The target is a DUF2799 domain-containing protein from Rhodobacterales: MRLAAPALASLVILAACATPRESCINEATRDLRQVNALILETQQNLARGYGLETRQETRVVPSRCTGQGKDAEGNSFSFRYDCERTDVFDTQVPVTIDIAAERRKLDQLVAQQRVLERQAQAQTQACIAAYPE

The starting design is a 70-residue minibinder: NDDEERRLRRRLSALRRQQRELEAELAVVQERLRRGEDPEELKAQIAQLNRQIKQTKDQIVDVLIQLYNN

Predicted complex (target, then binder):
């Protein structure tokens, strides 16, 4: 059962490789997908009235460590002890935005989305024609 | 016009590469911090990397706006 899963993963690697058609379409839609994500983020900022910035924060958490020591003869030995480690996590912090600038950014992105939708559709059709399956 | 589009696409590719490189460096520094290395120095490096990543993302937005703002 466990060994069958690694063998299936090897077959998935072959099947998971993007076909030429899929690679073509992924490139054709990359800019549109990024502009769509930017539109959503900008709309959310306008709805909140402020932006969000991701900040990495830290906290100290309990851990177990290995120490090294030497006996009276100079021989090394290992021991385990309670210690601490630093954990890293993301938090979102409100940031001030220029509402008028954010609205202009949104208008520009929406106008470009319209252009990108037509271009991505045309390029996708070209990919299908170039790589029939 | 075609020359400008090619220039903007080269810049977009370079910025996307730079973002990936900065994010990879961030992951390395975060791992060193988790291992208990010098936390004050590493937190300062994380803050600097986050500023650089933000600047790079802002430049990508500018290039995307220029590419399709005809």

The site has a helical part, including target D31, Q34, L38 and Q112, and a strand part, including Q56, T58 and V88. The binder lays two helices across both. All structures and binding outcomes here come from computation, and none from experiment. Each round mutates the incumbent, meaning the best design so far, and mutations carry forward only when they improve on it.

Round 1 is R9H+I65Q. Binder R9, in the first helix, forms a salt bridge with target D31, while I65, in the second, rests on target Q112 and shares a backbone hydrogen bond with it. The predicted outcome is a loss of binding. H9 finds no steady partner, and Q65 packs and hydrogen-bonds with target Q108 instead. Losing the charge pair is a plausible cost, though either mutation could be responsible.

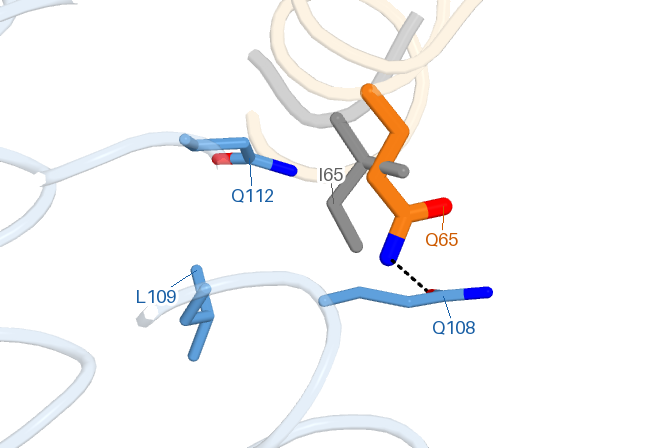
I65Q with target Q108, L109 and Q112, showing the old side chain in gray, the new one in orange and the target's residues in blue. The close-ups each come from a single predicted structure, whose polar contacts are dashed; some don't hold up in repeat predictions, and the text doesn't count them.

Round 2 is L64Q, at a second-helix leucine that lies against target D31 and Q34. This form is predicted to perform far worse than the incumbent, and it cannot be placed on the target with confidence. Although those neighbors are polar, the leucine probably covers the carbon portions of their side chains, where an amide would be costly to bury.

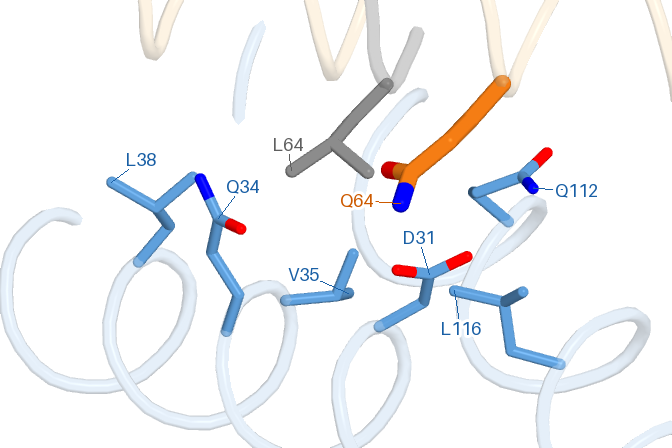
L64Q among target D31, Q34, V35, L38, Q112 and L116.

Round 3, K43Y+N50F, is at the strand end of the second helix, where K43 leans on target T58 and N50 hydrogen-bonds to target Q56. Computationally, this binder compares very unfavorably with the incumbent. No reliable bound arrangement emerges, so there are no contacts to explain the drop or to implicate one ring over the other.

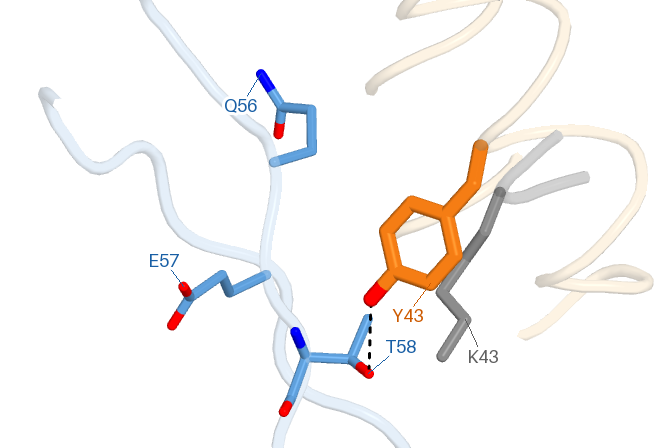
K43Y beside target Q56, E57 and T58.

Round 4 is R16L+Y68I. In the first helix, R16 pairs with target D31, hydrogen-bonds to Q34 and lies against the like-charged R30. In the binder's tail, Y68 hydrogen-bonds to target D31 and nestles among D31, Q112, L116 and Q119. The modelled outcome is a large loss of binding. The binder shifts, leaving L16 against target D31, Q34 and V35, and I68 against Q108. Binder R20 picks up a salt bridge to D31 as R9 loses its own. Removing two polar partners of D31 at once likely unseats the binder.

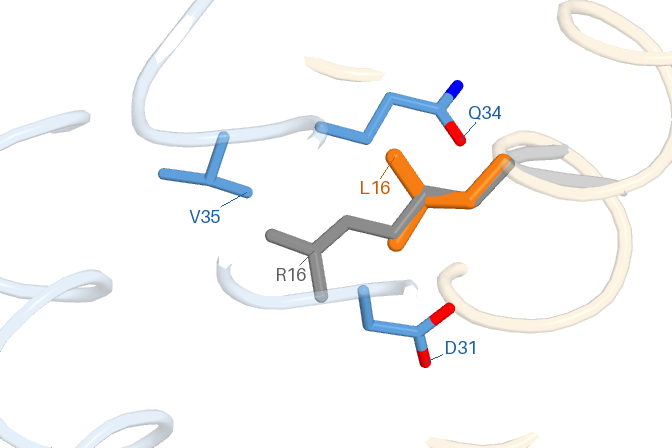
R16L with target D31, Q34 and V35.

Round 5 is R16Q alone, replacing the arginine that meets target R30, D31 and Q34. This form is expected to perform worse than the incumbent. Q16 hydrogen-bonds to all three, but D31 loses its salt bridges to both binder positions 9 and 16. In this setting, neutral hydrogen bonds apparently fall short of replacing the charge pairs.

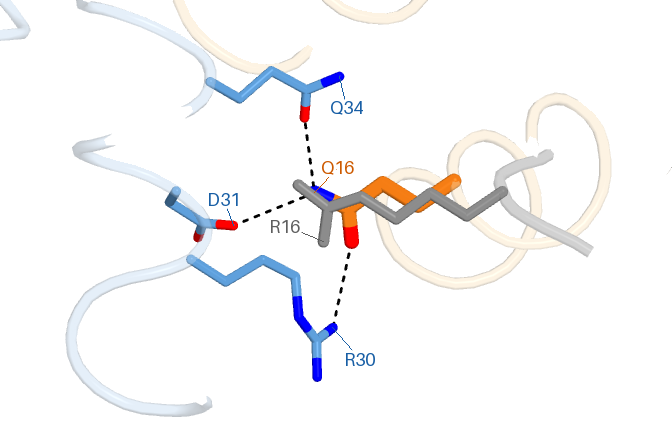
R16Q with target R30, D31 and Q34.

Round 6 is L33S+L64N. First-helix L33 sits on target T58, T86 and V88, and L64 on target D31 and Q34. In the computation, this binder fares far worse than the incumbent, with no dependable placement on the target. Both mutations trade a greasy side chain for a small polar one. That echoes L64Q, though the share due to L33S is unknown.

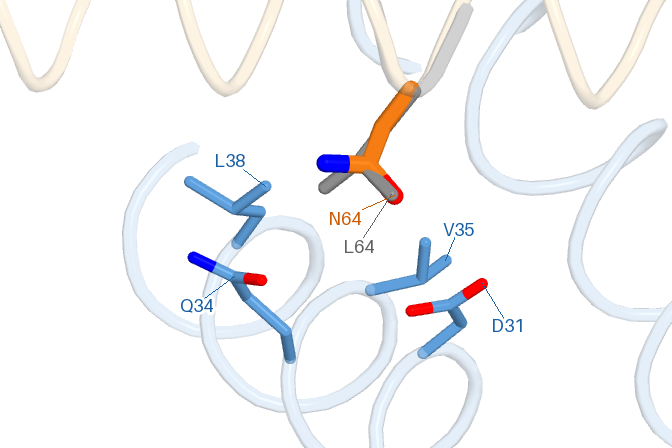
L64N overlaid on the earlier design's pose, with target D31, Q34, V35 and L38.

Round 7 is N69H, at a tail residue that only grazes target Q112. The predicted outcome is no real change in binding, so the incumbent stays. H69 gains a backbone hydrogen bond with Q112, which may be worth little at an edge where water competes for it.

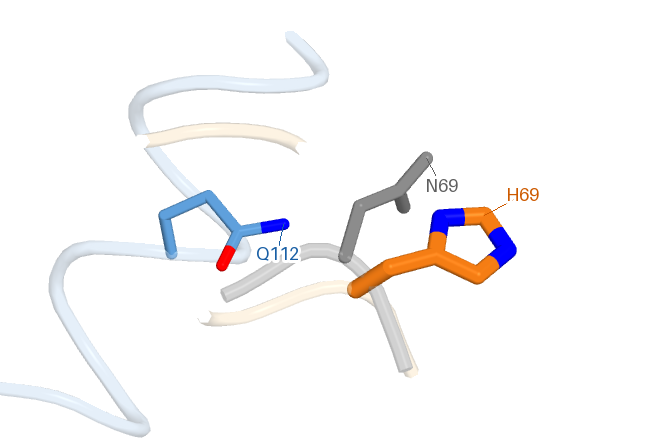
N69H next to target Q112.

Round 8, K43S+N50Y, returns to the lysine on target T58 and the asparagine bonded to target Q56. This form is predicted to perform on a par with the incumbent and is not kept. S43 hardly reaches T58, while Y50 lies on target T54 and Q56 and hydrogen-bonds to Q56 and D90. A gain at 50 may offset a loss at 43. At the least, position 50 has room for a ring.

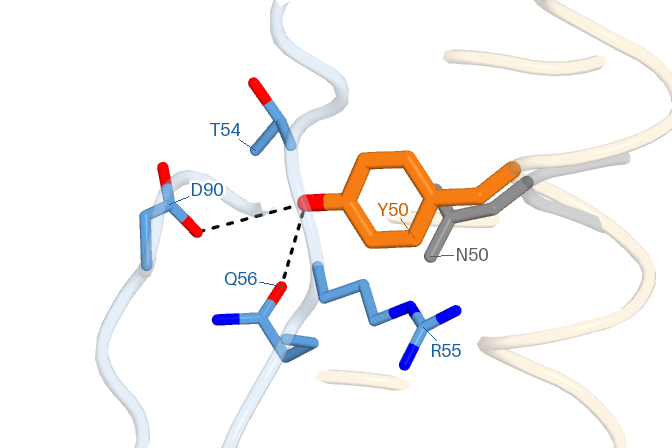
N50Y with target T54, R55, Q56 and D90.

Round 9 is L64F+N69Q. L64 covers target D31 and Q34, and N69 brushes target Q112. Computationally, the variant binds comparably to the incumbent, which stays. F64 extends its reach to target V35 and L38, and Q69 remains peripheral. Binder Y68 stops packing against D31, so the larger ring may be trading one contact for another.

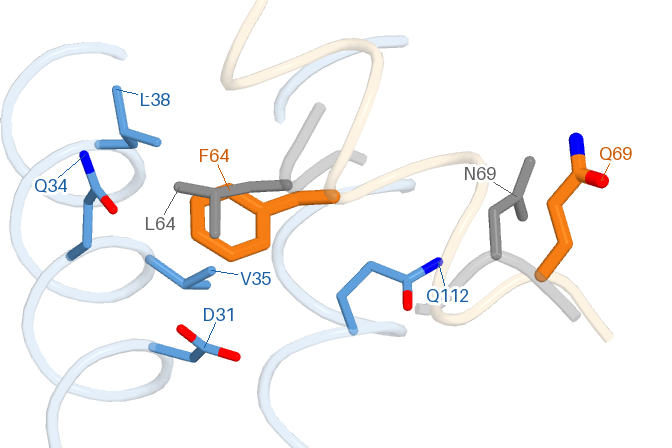
L64F+N69Q with target D31, Q34, V35, L38 and Q112.

Round 10 is L12H+Y68M. First-helix L12 just reaches target D31, while Y68 hydrogen-bonds to it and lies along target Q112, L116 and Q119. The computed outcome is a loss of binding. H12 bonds to D31, but M68 settles on target A111, Q112 and V115, the binder shifts, and its R9 salt bridge disappears. As in round 4, replacing the tyrosine accompanies a shift, suggesting that it helps hold the binder in register.

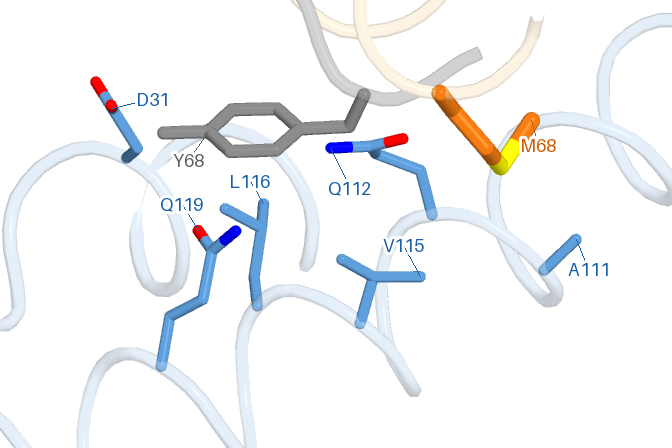
Y68M with target D31, A111, Q112, V115, L116 and Q119.

Round 11 is R34D+I60S. Binder R34, in the first helix, rests on target V88, and second-helix I60 skims target Q34. This form is modelled as performing worse than the incumbent. D34 gives up V88 for a glancing contact with target R85, while S60 stays marginal. Aspartate may be too short to cover the valine, although serine could also weaken the binder's helix.

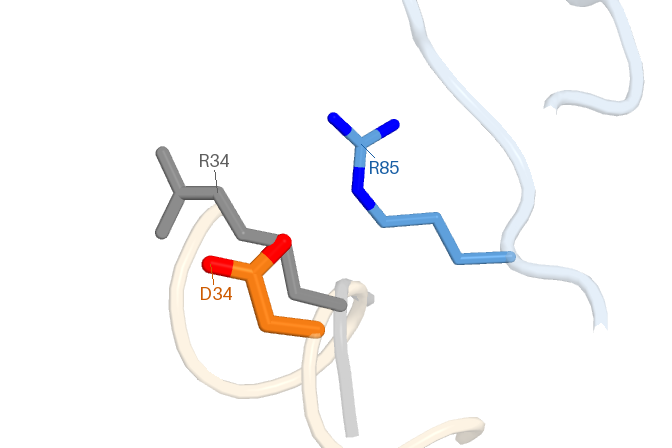
R34D near target R85.

Round 12 is R16Q+N50Q, changing the arginine at target R30, D31 and Q34 and the asparagine at target Q56. Its computed binding compares unfavorably with the incumbent's. Q16 keeps only a hydrogen bond to Q34, and Q50 bonds to the backbone of target T54. Binder K57 gains a salt bridge to target E41 while other contacts slip. Since R16Q also loses alone, it is the likelier cause.

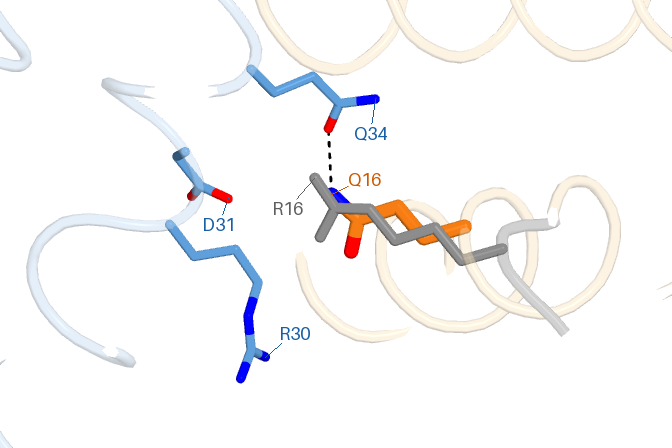
R16Q beside target R30, D31 and Q34.

Round 13 is I65Y+Y68W. Both original residues press on target Q112, and Y68 also bonds to target D31. The predicted outcome is a large loss of binding, and the model yields no trustworthy complex. Two enlarged side chains may crowd this patch, and tryptophan lacks the tyrosine's hydroxyl, but there are no contacts to confirm either idea.

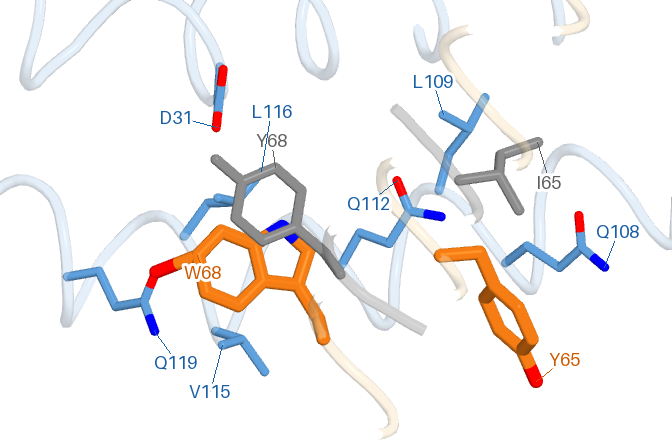
I65Y+Y68W with target D31, Q108, L109, Q112, V115, L116 and Q119.

Round 14 is R16Q+L33T, replacing the arginine paired with target D31 and the leucine on target T58, T86 and V88. This form is expected to perform about as well as the incumbent, which remains the starting design. Q16 hydrogen-bonds to target D31 and Q34, and T33 retains only V88. Binder Q19 newly bonds to Q34, and binder P39 reaches T86. These adjustments may compensate for the missing arginine, though the contacts do not clearly explain the difference from round 5.

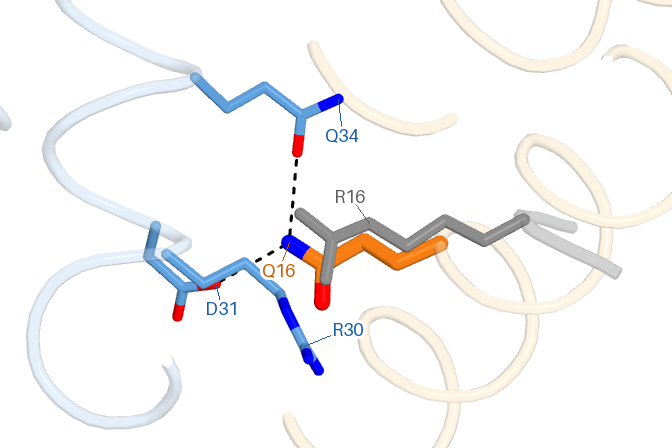
R16Q facing target R30, D31 and Q34.

Round 15 is N50R, at the asparagine that hydrogen-bonds to target Q56. Computationally, this binder compares favorably with the incumbent and replaces it. R50 lies along target T54 and forms a salt bridge with D90, while binder Q30 and V61 gain contacts with target Q56 and K105, respectively. Arginine's combination of reach and positive charge probably suits this stretch of strand.

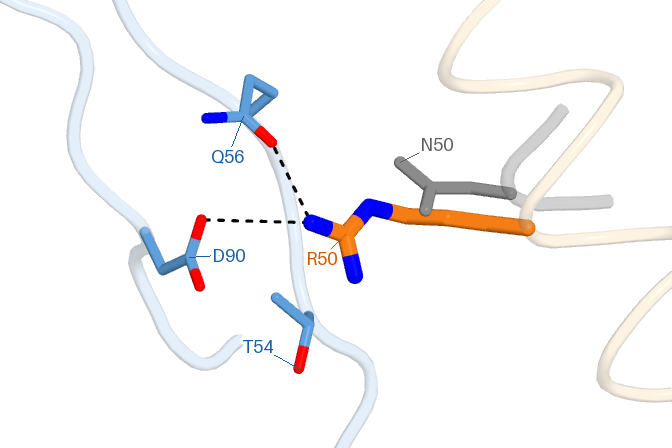
N50R with target T54, Q56 and D90.

Round 16 adds K57E+L64F to the N50R design. Second-helix K57 has no steady partner, and L64 sits on target D31 and Q34. The predicted outcome is a gain in binding, and both mutations carry forward. Binder E57 rests on target L38, and F64 again spreads onto V35 and L38. Broader packing may be the benefit, but L64F brings no gain alongside N69Q in round 9. Binder E57 also sits near the like-charged target E41, and R50 loses its salt bridge, so the contacts explain this result only partly.

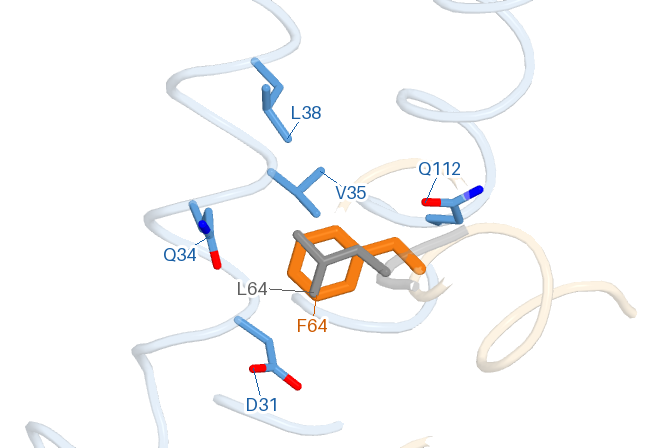
L64F with target D31, Q34, V35, L38 and Q112.

Round 17 adds I65T+N70E. In this incumbent, I65 lies against target Q108, and the terminal N70 has no lasting contact. This form is predicted to perform better than the incumbent and takes its place. T65 hydrogen-bonds to target Q112, while E70 rests on target V115 and pairs with R118. Binder K54 and D58 form salt bridges with target E41 and K105, respectively, as V61 and F64 leave target L38. The added polar pairings probably drive the gain, but neither mutation is tested alone.

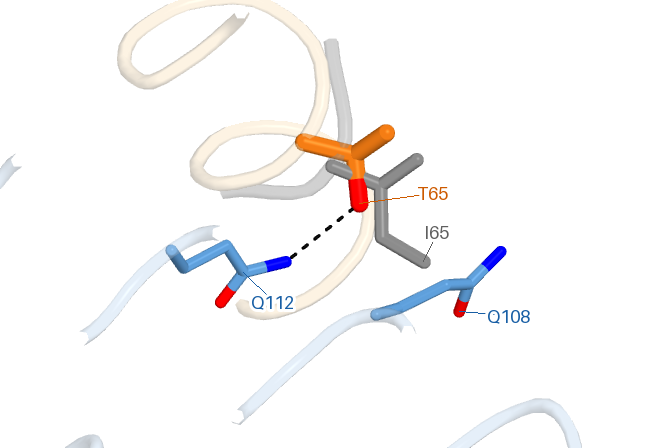
I65T with target Q108 and Q112.

The best design overall carries N50R+K57E+L64F+I65T+N70E and is predicted to bind far better than the start, with a confidently modelled interface: NDDEERRLRRRLSALRRQQRELEAELAVVQERLRRGEDPEELKAQIAQLRRQIKQTEDQIVDVFTQLYNE

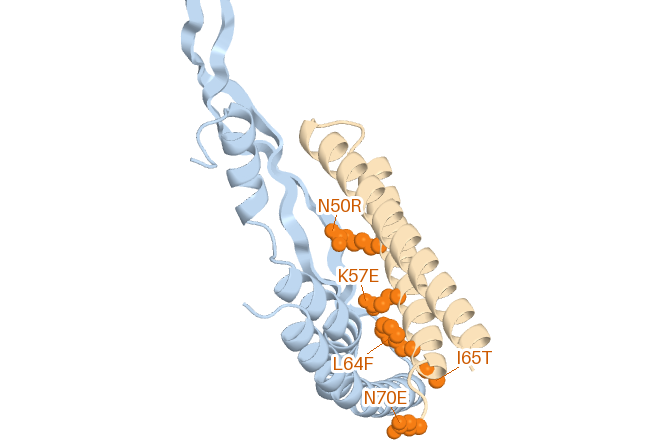
The whole final complex, with the target in pale blue, the binder in pale orange and the mutated side chains as orange spheres.

On the helical side, the predictions favor surrounding target D31 with partners: arginines at binder positions 9 and 16, and a tyrosine at 68 that supplies both a hydrogen bond and a packing surface. They favor leucine or phenylalanine at 64, against target D31 and Q34. Threonine at 65 and glutamate at 70 do well together, facing target Q112 and R118, and glutamate at 57 does well alongside F64, with binder K54 and D58 supplying charge pairs in the best design.

On the strand side, they favor arginine at binder position 50, whose contact with target T54 outlasts its salt bridge. Binder L33, R34 and I46 provide carbon surface against target T58, V88 and Q56, although threonine is tolerated at 33 in one pairing.

The clearest thing the predictions disfavor is a polar amide at 64. Removing the charge at 16 usually costs too, and every variant that replaces Y68 does worse, though always with a second mutation present. The bulky pairs K43Y+N50F and I65Y+Y68W are also best avoided. Extra contacts alone, as at 69, do not guarantee better predicted binding.